# Varying a minibinder against the Ner winged helix-turn-helix protein

Our target was the Ner winged helix-turn-helix DNA-binding domain-containing protein from Pseudomonadota.

Target sequence: MKNGNTIAFSVPKDAGKRREWIKYQLKIRGLSIAELAREHSASRQAVSTALVRSNPRWEHVIAEALDTTPNTLWPERYDPETLIPIPRKMLEAAV

Starting binder: MSDYYGEKMLRLGREVAEARKKALAGDESGLDKIEELLEEMAKDPKDEDVYYAGIMALSSLMLIKKERPEFRERVEKLLAVLKEIRAQN

The predicted pose of the binder on its target:
Amino acid sequence: MKNGNTIAFSVPKDAGKRREWIKYQLKIRGLSIAELAREHSASRQAVSTALVRSNPRWEHVIAEALDTTPNTLWPERYDPETLIPIPRKMLEAAV
Amino acid sequence: MSDYYGEKMLRLGREVAEARKKALAGDESGLDKIEELLEEMAKDPKDEDVYYAGIMALSSLMLIKKERPEFRERVEKLLAVLKEIRAQN
């Protein structure tokens, strides 16, 4: 990637591929889930929940580290017009 | 399906979205409005509605910074304010 200021590439739509892609994007910037957790005085488990399921708090932490927005990384978790996070219960019921 | 956000969160969300649209159009009054909304949010930083509005404000400010370089310095100051508010949640 030519620079780390913006994500110019499409985020994978597959949840597993996207999770690994996000970890990779952090790694090439010298970061990690563990490092973000330490910076925010949180457990690694708490921060990593955003990779698996809706967690708007940690989604924004990860997105900021990648110089992007949470709705770019997880568009299915956000209202496309207002960017209001879709409630976790609604996301889970839709499966 | 009736698990909607509270009225305050929805109002804050709508107002952030409208302010974002103005700022993306180059209208600095959009940033004035976001600052006003952040001041309101700072009064009750542990409020669940404020927490969600903060996520929307973060996303909006990051997009404005990306698309409107002329606003970069001011947007960075607003992001710092937002970070401070969110650290209290």

Every structure and binding outcome I describe was predicted by computer, and none was measured.

## 1. M56V

We began on the binder's third helix, where M56 rested against target L83 and I84. If I had to sum up the prediction for M56V in a word, it'd be better. Valine kept the I84 contact, while binder R20 gained a hydrogen bond to the target's T82 backbone and binder K66 reached target N5. Perhaps the shorter side chain let the surfaces settle closer. This became the parent sequence.

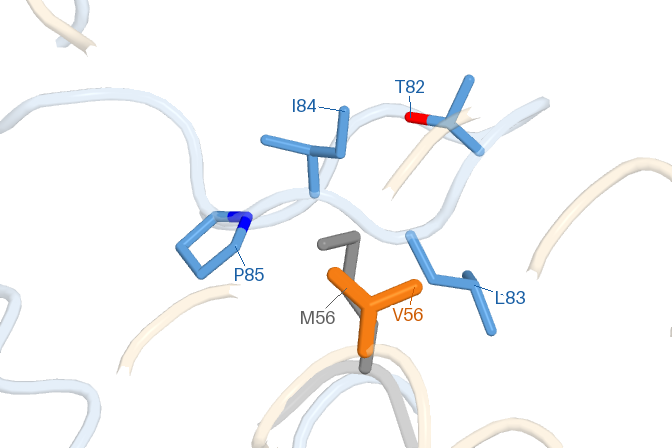
M56V beside target T82, L83, I84 and P85, with the old side chain gray, the new one orange and target residues blue. In every panel, a dashed line is a polar contact in that particular model; the description keeps to bonds found in a majority of the models.

## 2. G13W/R20L

On the binder's first helix, G13 grazed target I84, while R20 hydrogen-bonded to the backbone of target E81 and T82 and leaned on L83. Predicted binding after G13W/R20L: sharply reduced. No reliable complex emerged, so the parent sequence stayed. I suspect tryptophan crowded the interface, although this variant could not separate the two substitutions.

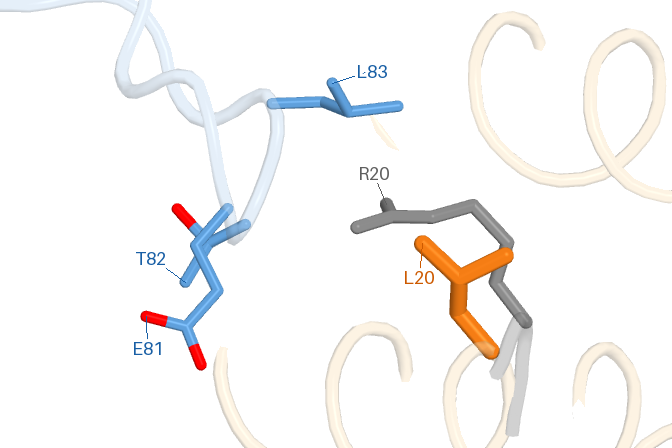
R20L beside target E81, T82 and L83.

## 3. Y4R

In the binder's opening loop, Y4 lay against target P87, K89 and M90. For Y4R, relative to the parent sequence, modelled binding persisted essentially unchanged. Arginine only brushed P87, and binder K21 lost its salt bridge to target E81, suggesting that neither the ring nor that bridge was essential. Tyrosine stayed.

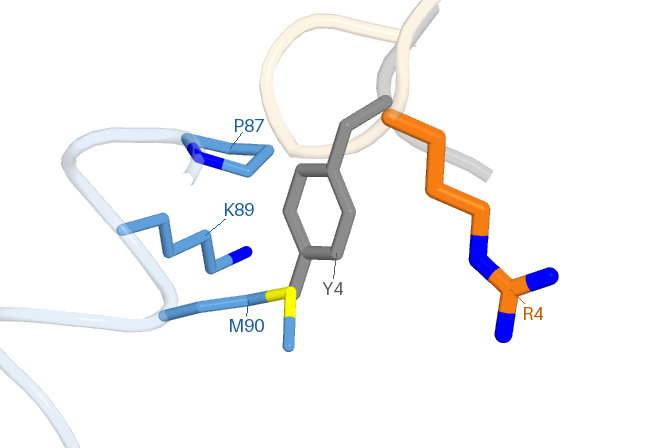
Y4R beside target P87, K89 and M90.

## 4. L58M

Back on the third helix, binder L58 touched target H60. Predicted affinity following L58M, with the parent sequence as reference, was maintained. Methionine met the same histidine and found no new partner, which probably explains the tie. Leucine was kept.

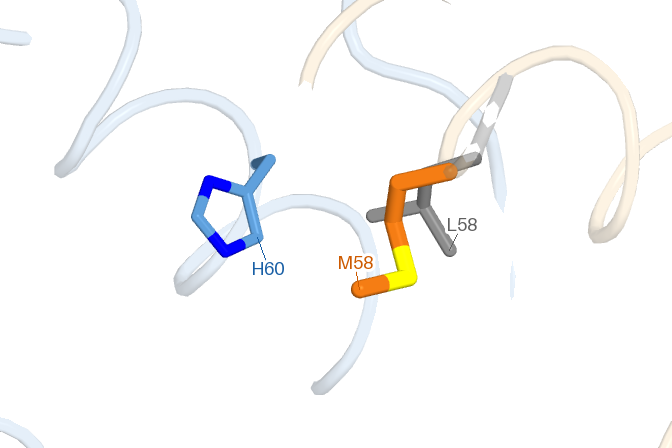
L58M beside target H60.

## 5. V56L/S59Y

On that helix, binder V56 contacted target I84, and binder S59 skimmed target T69, P70, N71 and L83. If I had to sum up the prediction for V56L/S59Y, it'd be much worse. The binder could not be placed with confidence, and the pair was dropped. Enlarging both side chains may have overfilled the space between the proteins, but I cannot blame either alone.

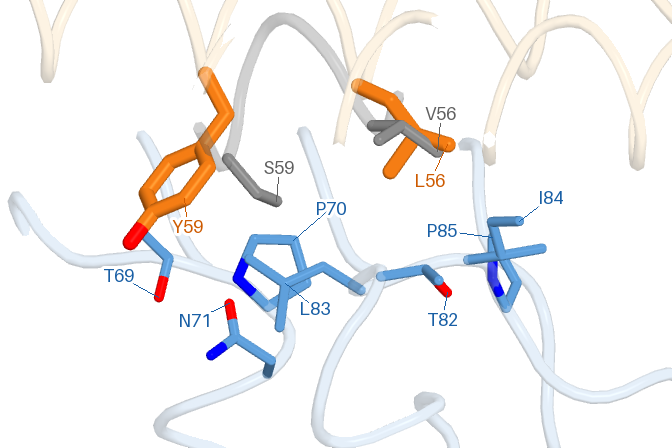
V56L/S59Y among target T69, P70, N71, L83 and I84.

## 6. K66T

Farther along the helix, binder K66 lay against target N5 and hydrogen-bonded to it. Computed binding after K66T: reduced. Threonine lost the bond and hardly reached N5, presumably because it is too short to span the gap that lysine bridged. Lysine remained.

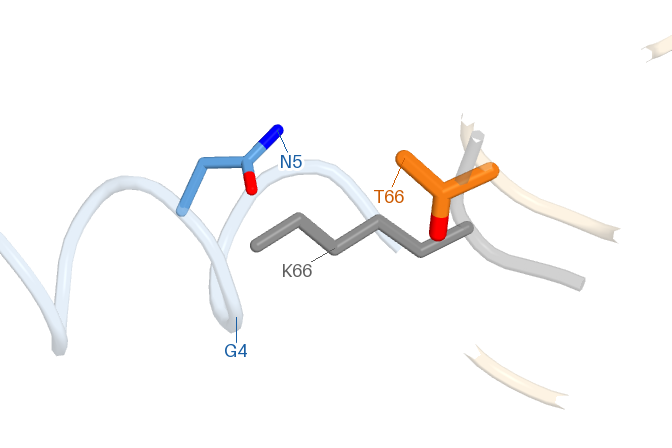
K66T beside target G4 and N5.

## 7. R20P

This variant returned to binder R20, with its bonds to the target's E81 and T82 backbone and its contact with L83. For R20P, relative to the parent sequence, predicted binding deteriorated severely. There was no trustworthy bound arrangement to inspect. Proline lacks the amide hydrogen used in helical hydrogen bonding, so it may have distorted the first helix. It was not kept.

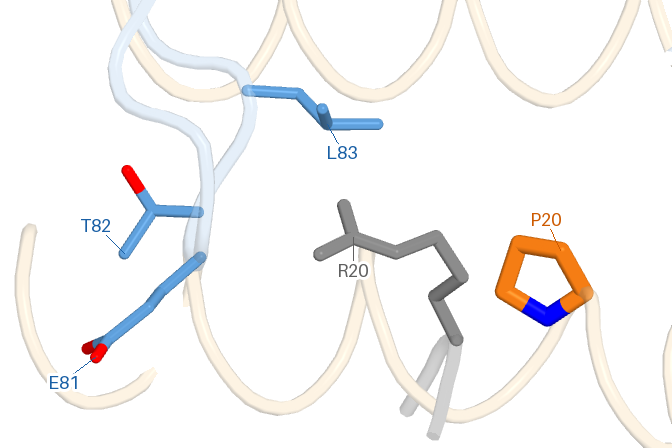
R20P beside target E81, T82 and L83.

## 8. M1R

At the binder's amino terminus, M1 touched target I84 and P87. Expected affinity following M1R stayed near that of the parent sequence. Arginine found no lasting partner, so methionine's contacts apparently contributed little. The substitution was set aside.

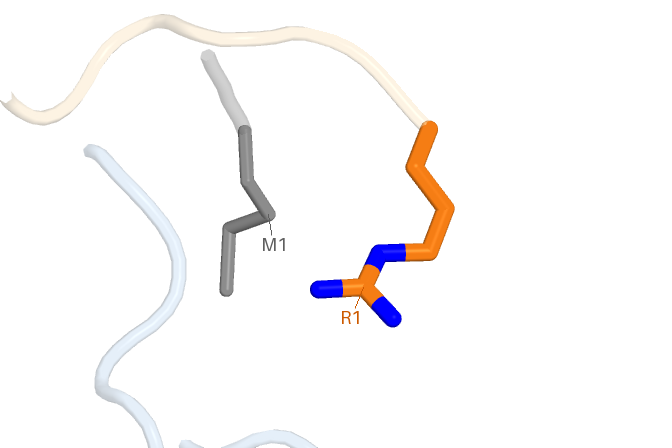
M1R, with the old binder overlaid on the new pose and no target residue near enough to draw.

## 9. M1N/R86M

Here binder M1, against target I84 and P87, changed together with the fourth helix's R86, which touched and hydrogen-bonded to target H60. My summary of the prediction for M1N/R86M would be much better. Asparagine made no persistent contact, while M86 stayed against H60 without the bond. Elsewhere, binder Y51 gained a hydrogen bond to H60, and binder D3 and L10 reached target K89 and I84, respectively.

An uncharged, hydrophobic neighbor may suit that histidine better than arginine does, but neither substitution was tried alone. Both entered the parent sequence.

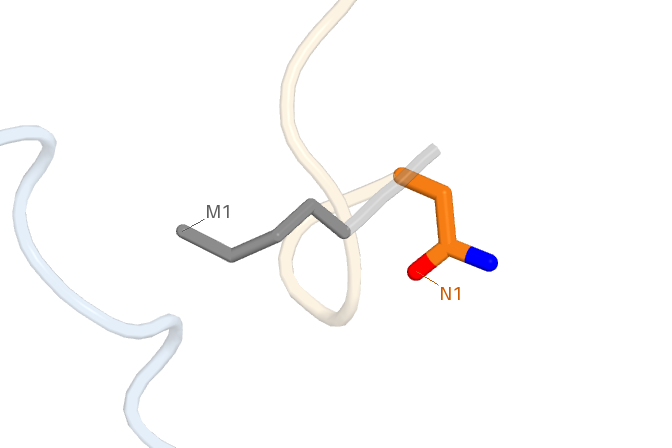
M1N, with the old binder overlaid on the new pose and no target residue within drawing range.

## 10. L58Y

In this parent sequence, L58 on the binder's third helix only grazed target H60. Predicted binding after L58Y: greatly improved. Tyrosine spread across target H60, E64, T68, T69 and P70 and hydrogen-bonded to the T68 backbone, although binder Y51 lost its bond to H60. Recall that methionine had changed little here. A broad ring with a polar tip probably suited this partly polar surface, offering both packing and an anchor. L58Y was carried forward.

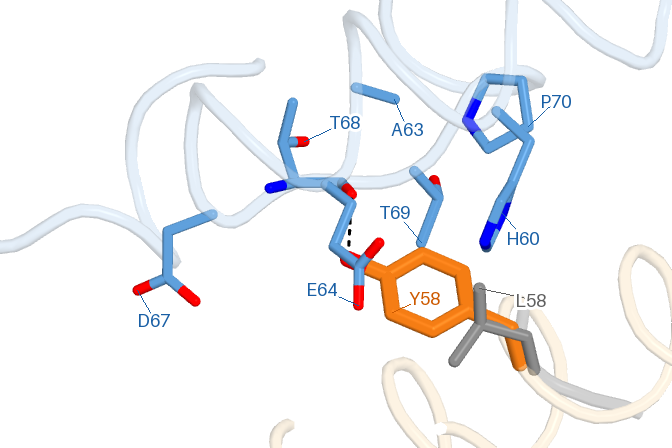
L58Y among target H60, E64, T68, T69 and P70.

## 11. Y5V/K65N

In the opening loop, binder Y5 covered target I84, P85 and P87 and hydrogen-bonded to the P85 backbone; binder K65, on the third helix, had no regular partner. For Y5V/K65N, modelled binding remained about level with the parent sequence. Valine retained only P87, and asparagine stayed unengaged. The contacts do not explain why that loss was tolerated. Neither substitution was kept.

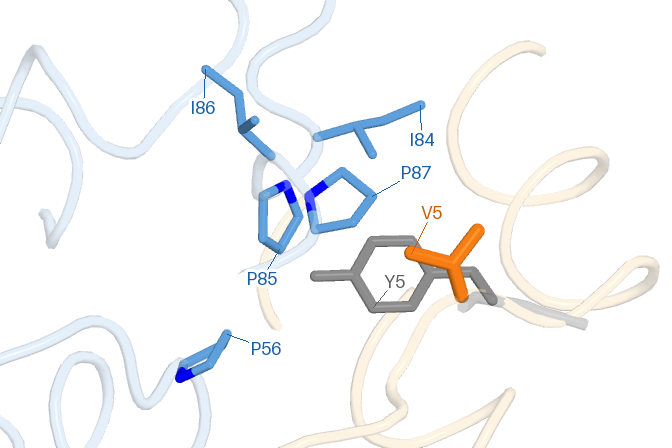
Y5V beside target P56, I84, P85, I86 and P87.

## 12. R20L

Binder R20 still bonded to the backbone of target E81 and T82 and rested on L83. Predicted affinity following R20L, against the parent sequence, was maintained. Leucine kept L83 but gave up the hydrogen bonds, which therefore seemed dispensable. That points toward tryptophan as the trouble in G13W/R20L, though the parent sequence had since changed. Arginine stayed.

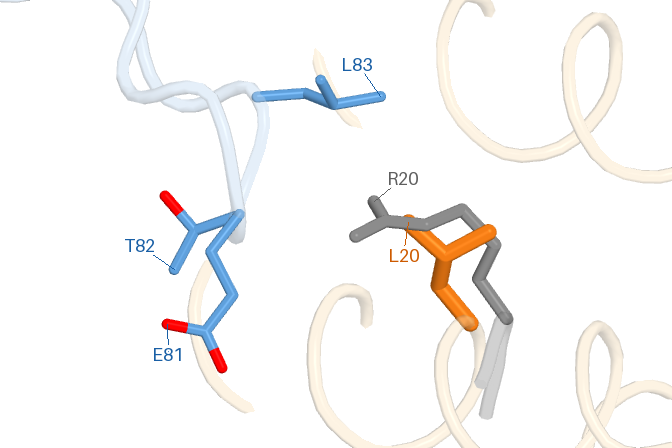
R20L near target E81, T82 and L83.

## 13. R20L/M62Y

The same substitution at R20 was then paired with one at binder M62, which met target T68 and T69 from the third helix. In a word, the prediction for R20L/M62Y was neutral. Leucine again held only target L83. Tyrosine kept methionine's partners and added hydrogen bonds to the backbone of target G4 and D67. Those bonds may merely have replaced bonds to water. The pair was not adopted.

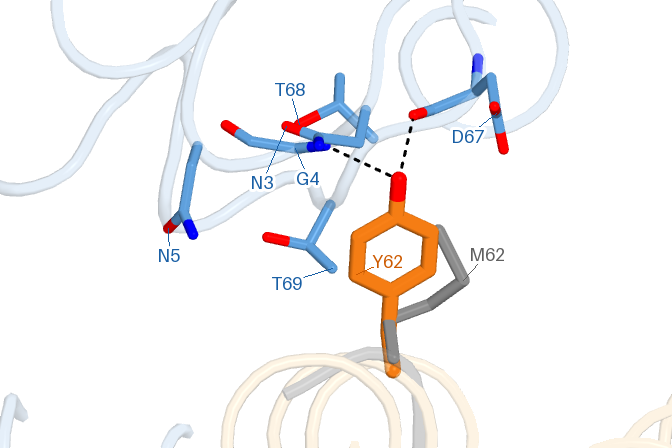
M62Y among target G4, D67, T68 and T69.

## 14. Y51F

Earlier in the third helix, binder Y51 lay against target R57. Computed binding after Y51F: about unchanged. Phenylalanine preserved that contact, and the backbone of binder N89 gained a hydrogen bond to R57. The ring appeared sufficient without its hydroxyl, but the parent sequence stood.

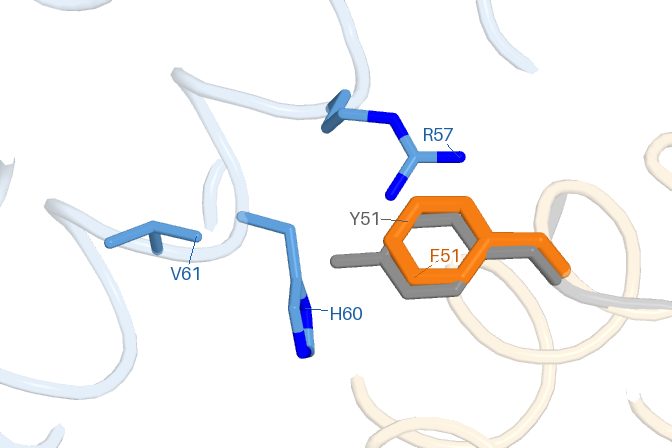
Y51F beside target R57, H60 and V61.

## 15. Y5W/S59I

Binder Y5 lay along target I84, P85 and P87, bonding to the P85 backbone, while binder S59 touched target T69. For Y5W/S59I, relative to the parent sequence, predicted binding held steady. Tryptophan kept the bond and exchanged I84 for target P56. Isoleucine added target P70, N71, Y78 and L83, while binder V56 lost L83. Gains and losses may have balanced, and neither substitution was retained.

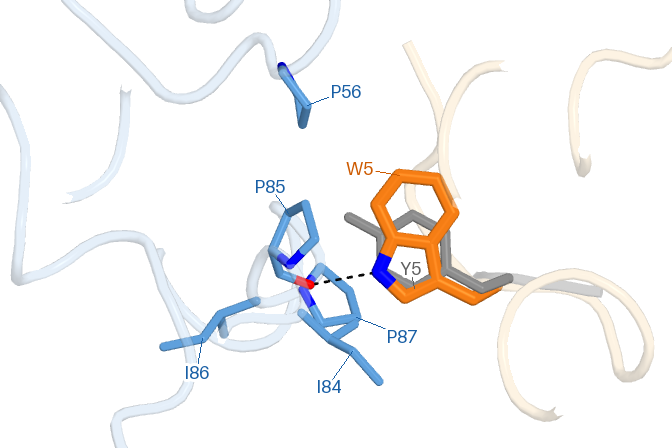
Y5W beside target P56, I84, P85, I86 and P87.

## 16. N1W

The binder's terminal N1 now rested on target P87 and M90. Expected affinity following N1W, with the parent sequence as reference, was maintained. Tryptophan additionally reached target D79, I84, P85 and I86, but contacts from a presumably mobile chain end may be worth little. Asparagine stayed.

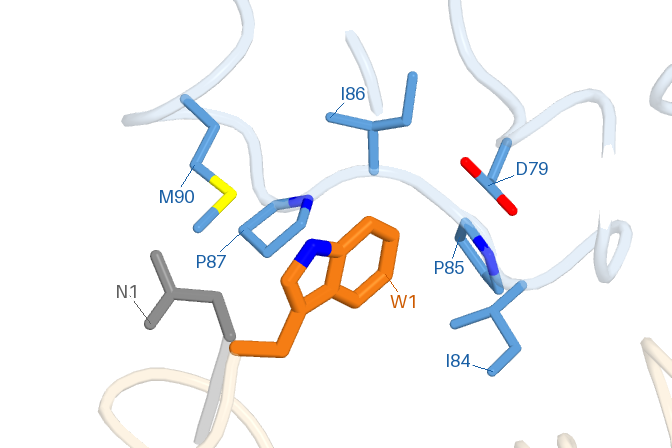
N1W among target D79, I84, P85, I86, P87 and M90.

## What the predictions favored

The best design overall was M1N/M56V/L58Y/R86M, predicted to bind far better than the starting binder.

Final sequence: NSDYYGEKMLRLGREVAEARKKALAGDESGLDKIEELLEEMAKDPKDEDVYYAGIVAYSSLMLIKKERPEFRERVEKLLAVLKEIMAQN

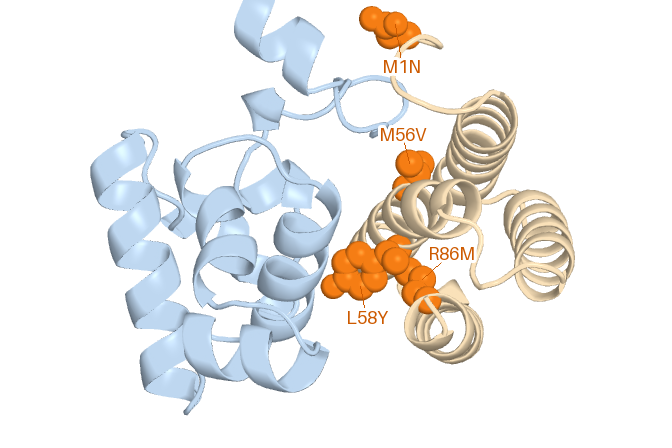
The final complex, with the target pale blue, the binder pale orange and side chains that differ from the start as orange spheres.

So what did this target want? Around target H60 and T68 to P70, the predictions favored tyrosine at binder position 58, combining broad packing with a backbone hydrogen bond. They also favored methionine at 86, tested only alongside asparagine at 1. The target's hydrophobic L83 and I84 suited a compact valine at binder position 56, and target N5 suited a long lysine over threonine at 66. Binder positions 1, 4, 5, 51 and 62 lined the interface but tolerated the replacements tried, and extra contacts there brought no evident gain.

The predictions argued against proline at binder position 20, and against the bulky combinations G13W/R20L and V56L/S59Y. I would take from them a preference for intact helices, modest side chains where space looks tight, and a hydrogen-bonding aromatic ring beside the target's H60.